Designing a minibinder against a bacterial LysM domain

How does a small protein hold on to a surface that water already suits well? This site on a bacterial LysM domain-containing protein mixes serines, charged side chains and exposed loop backbone with a few hydrophobic groups. Covering its polar atoms means displacing water, a cost that any binder has to repay.

The target sequence is: MSAKAKYQAVLDLGQQLGIRDGDVSEDSGVLKIKGEANTQYEKDIIWDKIKQIGGERPSDIKANITVADESVYHRHVVKSGESLSKIAKHYYGDAMKYNKIFDANTNILNNPDVIHPEQVLVIPKI

The starting binder, a helical protein of 91 residues, is: SLAEYLKYFKNEKAVEKARRRFESLSDEEKEAAFDAFLGDDNPEGERLYDEIREIAEENGMSEDEVERFLNFFFQRGMPEFYERKREEERR

Computed backbone of the complex, before any changes:
């Protein structure tokens, strides 16, 4: 199985995320990818997928992914059934950091316990 | 505090009973309830979460008010609980 075939899910994820200026090549069994993600979160989940497939330090893939918007960690579209605590758990691994998200979104949020589907929340870097 | 709850929820009896029941739980039971609130698989926590829901419902909160109350209750209670646990570990 070629490195490209092995890491196809990484390439599929990049397309789903809309990675810009993408380039994919393979040389001597090493898949080389590069491109620009919108946010650090998107870069992080591409790397999570790489490690899921190839282990913690895979030698058969090299990725050079830059980040277009370094002012935030991500921008999250609220889904039905979400709370700031669940969103904080997802992005930070720590539900207790929900106030960090609230504080970054006071332009549209009045109460940290009330959010609505389709609201776009800034997820700040912490 | 009770005063902060009453800014958003007028049913003082339901708020007081829910708070008293939750404060009677062991730390392990409180952690389980927070796990359930966050969607983690914790059957004892689900039972305890549902008990707080039942207290609110039995004391007159509408279905919509109950959902807002539970989010308020557990989302705000969680950092207070874990901060207290962290302070106890420092002593």
């Amino acid at each position: 199985m070629s490195a490209k075939a092995k890491y196809q899910a990484v390439l599929d994820l990049g397309q789903q995320l809309g990675i810009r200026d993408g380039d994919v090549s393979e040389d001597s069994g090493v898949l080389k990818i590069k491109g620009e993600a919108n946010t650090q979160y998107e870069k992080d989940i591409i790397w999570d997928k790489i490690k899921q497939i190839g282990g913690e330090r895979p030698s058969d893939i090299k990725a050079n992914i830059t980040v277009a918007d370094e002012s935030v960690y991500h921008r999250h579209v609220v889904k039905s059934g979400e709370s700031l605590s669940k969103i904080a758990k997802h992005y930070y691994g720590d539900a207790m950091k929900y106030n960090k998200i609230f504080d970054a979104n006071t332009n549209i949020l009045n109460n940290p316990d009330v959010i609505h589907p389709e609201q776009v929340l800034v997820i700040p870097k912490i | 505090s009770l005063a902060e709850y009453l800014k958003y929820f007028k049913n003082e009896k339901a708020v007081e009973k829910a708070r008293r029941r939750f404060e009677s739980l062991s730390d392990e039971e409180k952690e389980a309830a927070f796990d359930a609130f966050l969607g983690d698989d914790n059957p004892e926590g689900e039972r305890l979460y549902d008990e707080i829901r039942e207290i609110a419902e039995e004391n007159g909160m509408s279905e919509d008010e109950v959902e807002r109350f539970l989010n308020f209750f557990f989302q705000r209670g969680m950092p207070e609980f874990y901060e207290r646990k962290r302070e106890e570990e420092r002593r």

All structures and binding effects here are computed, and none is measured in the lab. Each design makes one mutation in the current lead, the best binder so far, and is compared with it.

What does Y82K do? Binder Tyr82, in helix 5, rests against target Met96.

Result: Predicted binding is essentially unchanged, and the starting binder remains the lead. Lysine also meets Met96, probably through its hydrocarbon stem. Elsewhere, binder Glu67 reaches target Gly81, while binder Phe37 leaves target Ser85.

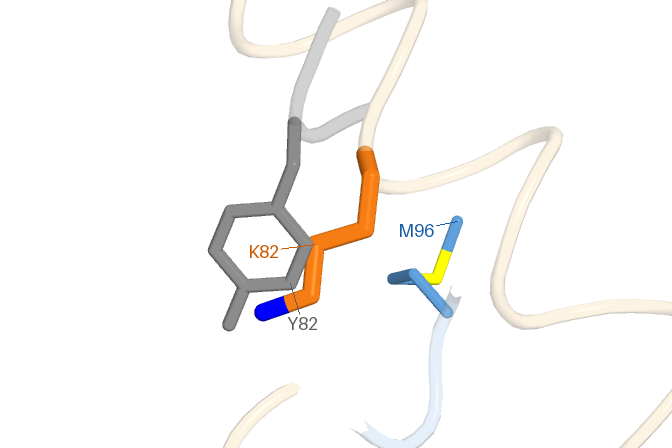
Y82K beside target Met96, with the old side chain in gray, the new one in orange and the target residue in blue. Here and below, any dashes link polar atoms that lie close in one sampled model; the text goes by what most predictions agree on, which may be fewer bonds.

How does F72Y fare? It adds a hydroxyl to binder Phe72, a helix 5 residue lying against target Asp113.

Result: The mutation is predicted to be tolerated, with no advantage, and is not kept. The ring still contacts Asp113, and the hydroxyl finds no new partner.

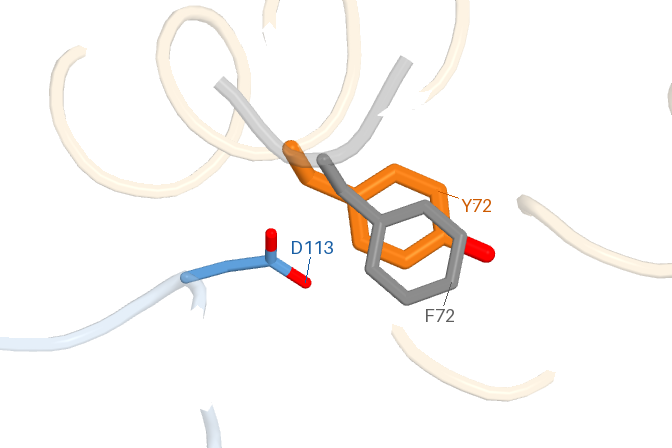
F72Y beside target Asp113.

What happens with Q75L? Binder Gln75, in helix 5, hydrogen bonds to the target backbone at Ser85 and Pro112 and to the Ser85 and Asp113 side chains. It also nestles against target Ser85 and Tyr98.

Result: There is a large predicted loss, and the binder can no longer be placed reliably on the target. Leucine is similar in size, so the missing hydrogen bonds are the likely cause.

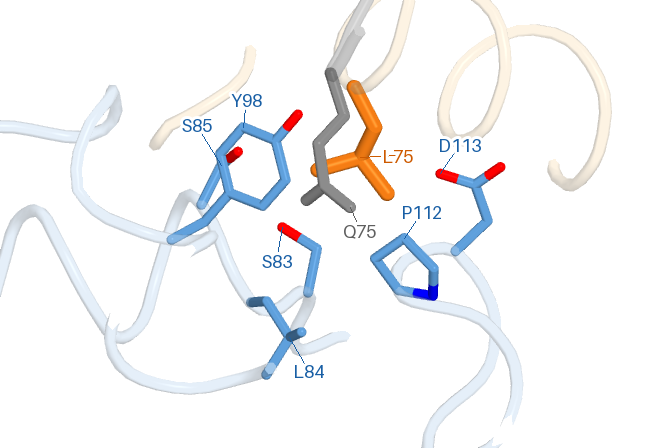
Q75L among target Ser85, Tyr98, Pro112 and Asp113.

What about N71Y, one helical turn away? Binder Asn71 only grazes target Asp113.

Result: Predicted binding is sharply reduced, and the modelled complex is uncertain. The ring may be too bulky here, though the original light contact offers little explanation.

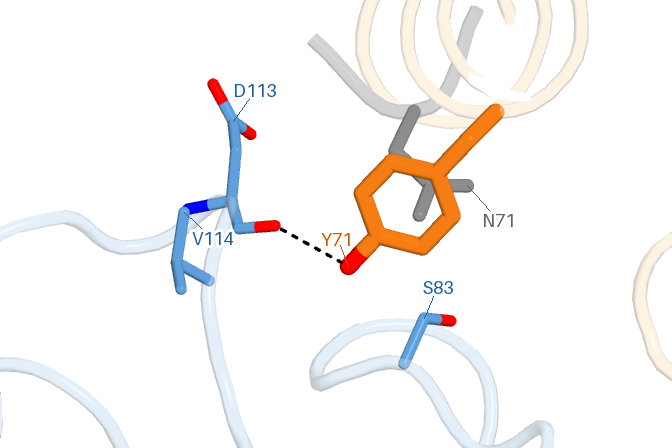
N71Y near target Ser83, Asp113 and Val114.

How does Q75R compare? It replaces the binder amide that bonds to target Ser85, Pro112 and Asp113 with a longer, positively charged group.

Result: The predicted effect is strongly negative, with no dependable bound arrangement. Arginine could in principle pair with Asp113, but it probably overshoots the space, and its side chain cannot accept hydrogen bonds.

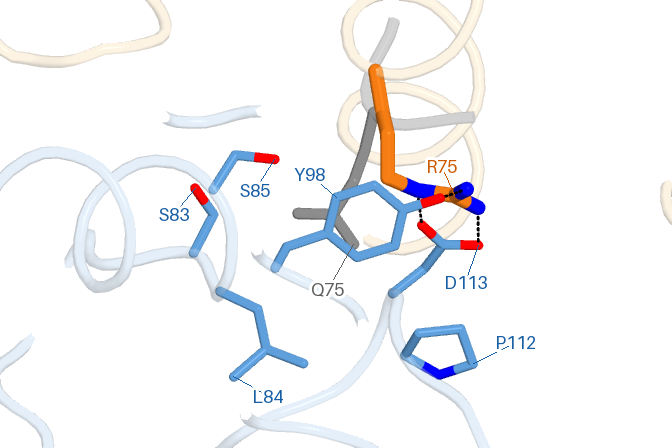
Q75R among target Ser85, Tyr98, Pro112 and Asp113.

And Q75G? This removes the binder side chain that sits among target Ser85, Tyr98, Pro112 and Asp113.

Result: The mutation is computed to be highly unfavorable, leaving the binder's placement unresolved. Glycine lacks the amide and may also loosen the helix. The lead keeps Gln75.

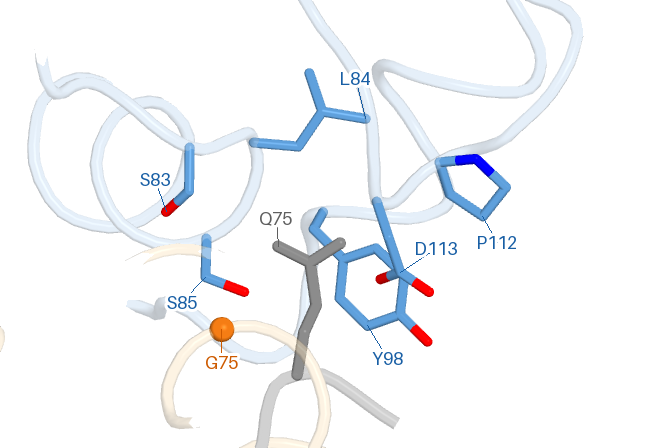
Q75G with target Ser85, Tyr98, Pro112 and Asp113.

What does F37Y change? Binder Phe37, in helix 3, leans on target Ser85.

Result: There is a large predicted gain, and this design becomes the current lead. Tyr37 hydrogen bonds to target Ser83 and Ser85 and lies against Lys86. Binder Asn71 gains hydrogen bonds to target Lys86 and the Gly81 backbone, while binder Leu38 loses touch with Ser85. The hydroxyl likely gives the serines a polar partner that a bare ring cannot supply.

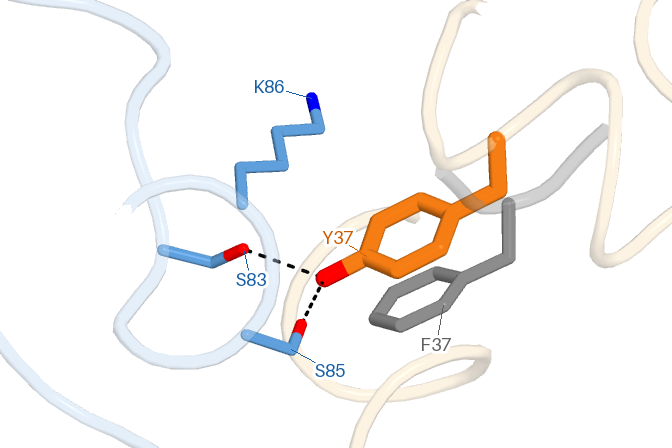
F37Y beside target Ser83, Ser85 and Lys86.

With Tyr37 carried forward, what does Y82L do? In this lead, binder Tyr82 only brushes target Met96.

Result: Predicted binding holds about level, so the lead stands. Leucine sits more closely against Met96, but binder Pro79 loses contact with target Tyr98, perhaps an even trade.

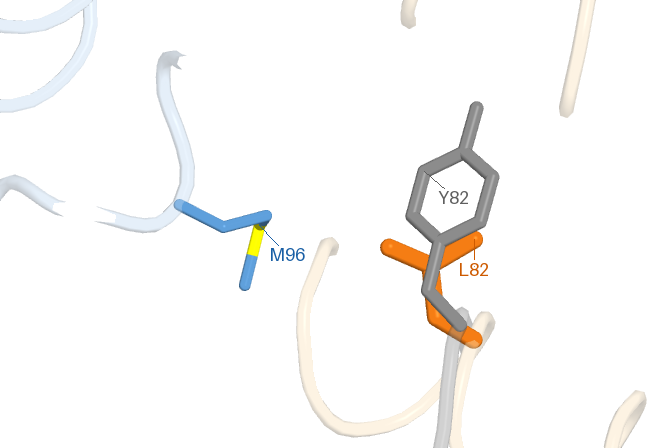
Y82L beside target Met96.

How does Q75L behave in this background? Binder Gln75 has its earlier contacts, plus a hydrogen bond to the backbone of target Leu84.

Result: It is again predicted to be very damaging, and no trustworthy complex emerges. The bonds from Tyr37 apparently cannot make up for those of Gln75.

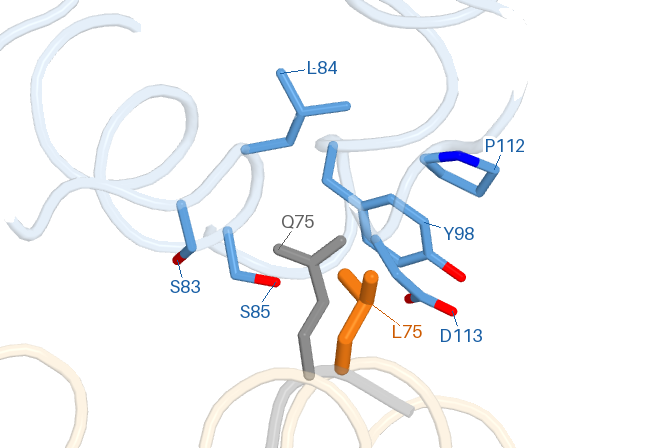
Q75L among target Leu84, Ser85, Tyr98, Pro112 and Asp113.

What about Q75S? It puts a short polar side chain where binder Gln75 bridges target Leu84, Ser85, Pro112 and Asp113.

Result: Predicted binding is greatly reduced. Serine makes only glancing contact with Ser85 and Asp113. Binder Tyr37 also loses its bond to Ser85, and binder Pro79 parts from target Met96. Polarity alone seems insufficient without glutamine's reach and geometry.

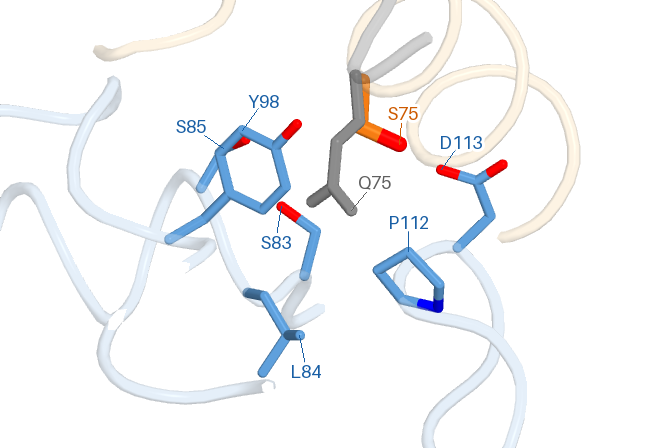
Q75S with target Leu84, Ser85, Tyr98, Pro112 and Asp113.

What follows from Y82W? It enlarges the ring of binder Tyr82, which lightly touches target Met96.

Result: The predicted loss is large. Tryptophan touches Met96 just as lightly, so the contacts do not explain it. Since lysine and leucine are tolerated, rigid bulk is one possible cause.

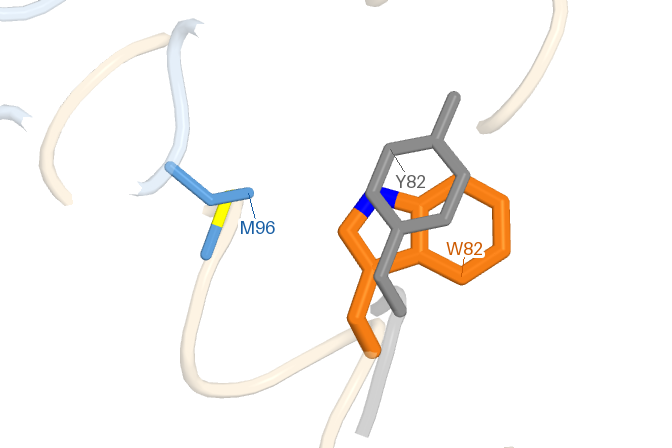
Y82W beside target Met96.

What does M61L do? Binder Met61 lies in a loop and has no consistent contact with the target.

Result: The mutation is computed to be strongly unfavorable. Leu61 makes no lasting contact either, but the interface shifts. Binder Tyr8 loses its hydrogen bond to target Asn111 and its contact with Val114, and Tyr37 loses its bond to target Ser85. Binder Leu38, Arg68 and Asn71 gain contacts with target Ser85, Val114 and Asp113, respectively. Methionine may help position the binder's helices.

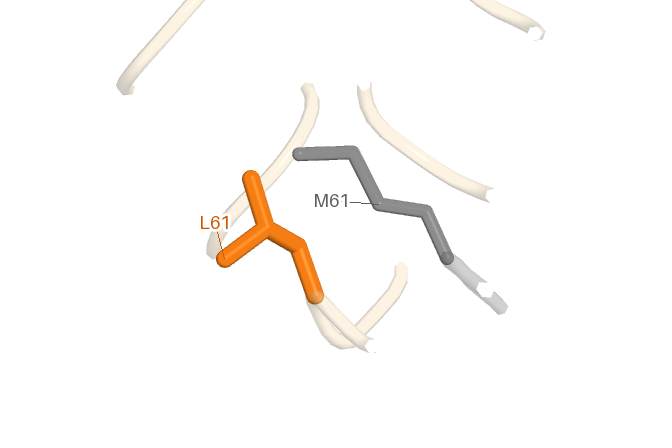
M61L, with no target residue near enough to draw.

How does F72L fare? In the current lead, binder Phe72 covers target Asp113 and Val114.

Result: Predicted binding is reduced. Leucine keeps the Asp113 contact but loses Val114. Together with the earlier tolerance of tyrosine, this suggests that an aromatic ring spans the patch better.

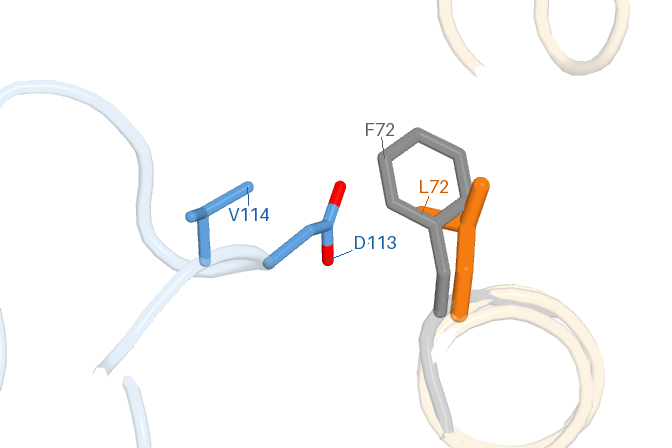
F72L beside target Asp113 and Val114.

What happens with V66A? Binder Val66, in helix 5, has no regular partner on the target.

Result: Predicted binding is improved, and this design becomes the current lead. Ala66 does not engage the target either, but binder Met78 gains contacts with target Ala95 and Tyr98. Alanine favors helices more than valine does, so it may steady helix 5 or let it settle differently.

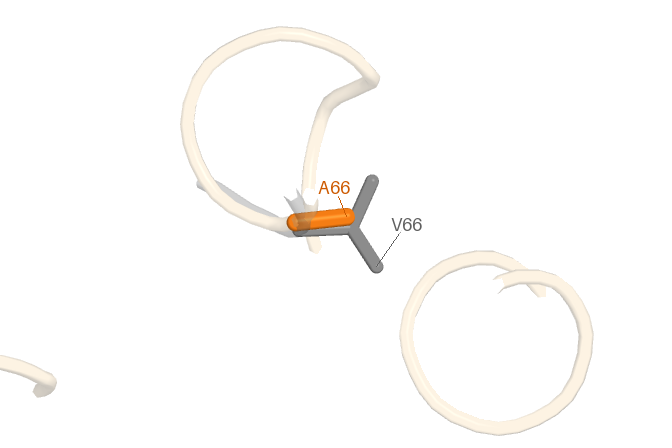
V66A, with no target residue near enough to draw.

With Tyr37 and Ala66 in place, what does D64E do? It lengthens binder Asp64, a helix 5 residue without persistent target contact.

Result: The predicted effect is neutral, and the lead stands. Glutamate keeps the charge and also finds no stable partner, which probably explains the similarity.

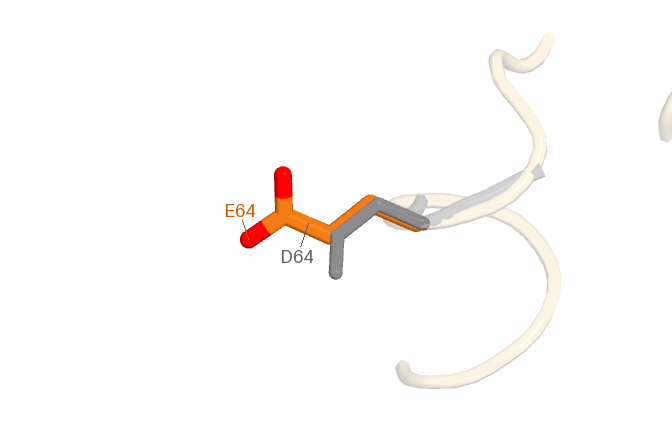
D64E, with no target residue near enough to draw.

What about E4H? Binder Glu4, in helix 1, skims target Asn111.

Result: Predicted binding is about the same, and the mutation is not kept. Histidine's contact with Asn111 is equally faint, suggesting that neither residue contributes much.

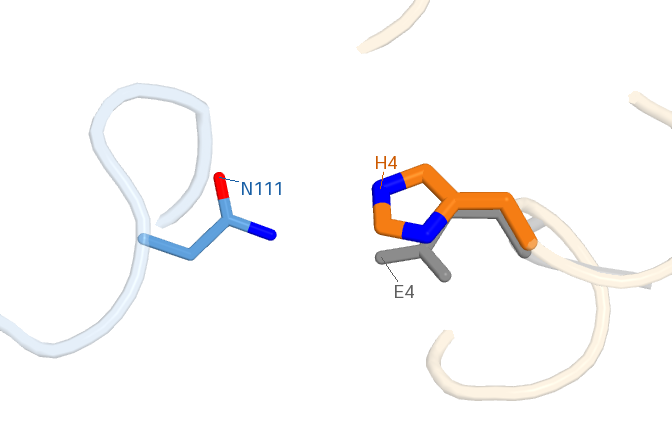
E4H near target Asn111.

The best design overall is F37Y+V66A, with a confidently modelled interface and a large predicted gain over the start.

Its sequence is: SLAEYLKYFKNEKAVEKARRRFESLSDEEKEAAFDAYLGDDNPEGERLYDEIREIAEENGMSEDEAERFLNFFFQRGMPEFYERKREEERR

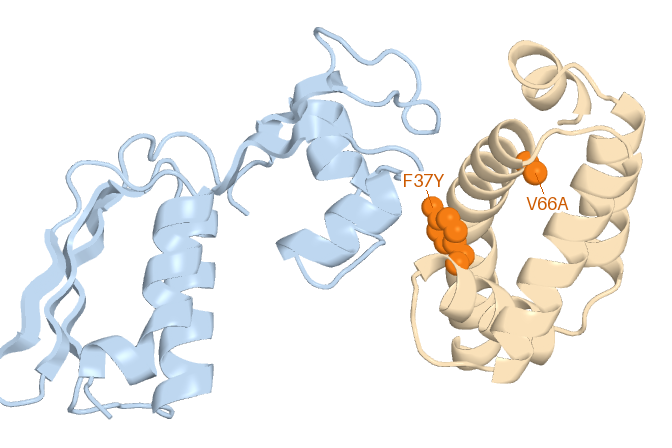
The whole final complex, with the target in pale blue, the binder in pale orange and the side chains changed by F37Y+V66A as orange spheres.

The predictions favor a binder that meets this target's polar groups with well-placed hydrogen bonds. Binder position 75 calls for glutamine, whose amide links target Leu84 and Ser85 with Pro112 and Asp113. Position 37 favors tyrosine, pairing with target Ser83 and Ser85, and position 71 suits a compact asparagine that reaches target Gly81 and Lys86.

Around that center, an aromatic ring at binder position 72 covers target Asp113 and Val114, while binder Leu38, Met78 and Pro79 share the target patch of Ala95, Met96 and Tyr98. Binder Tyr8 bonds to target Asn111, and binder Asp40 and Arg76 form salt bridges with target Lys89 and Asp113, respectively. Of these surrounding positions, only 72 is probed by mutation.

Away from the interface, the predictions prefer alanine to valine at binder position 66 and methionine to leucine at 61. They argue against replacing Gln75, putting a bulky tyrosine at 71, giving up the ring at 72, or placing tryptophan at 82.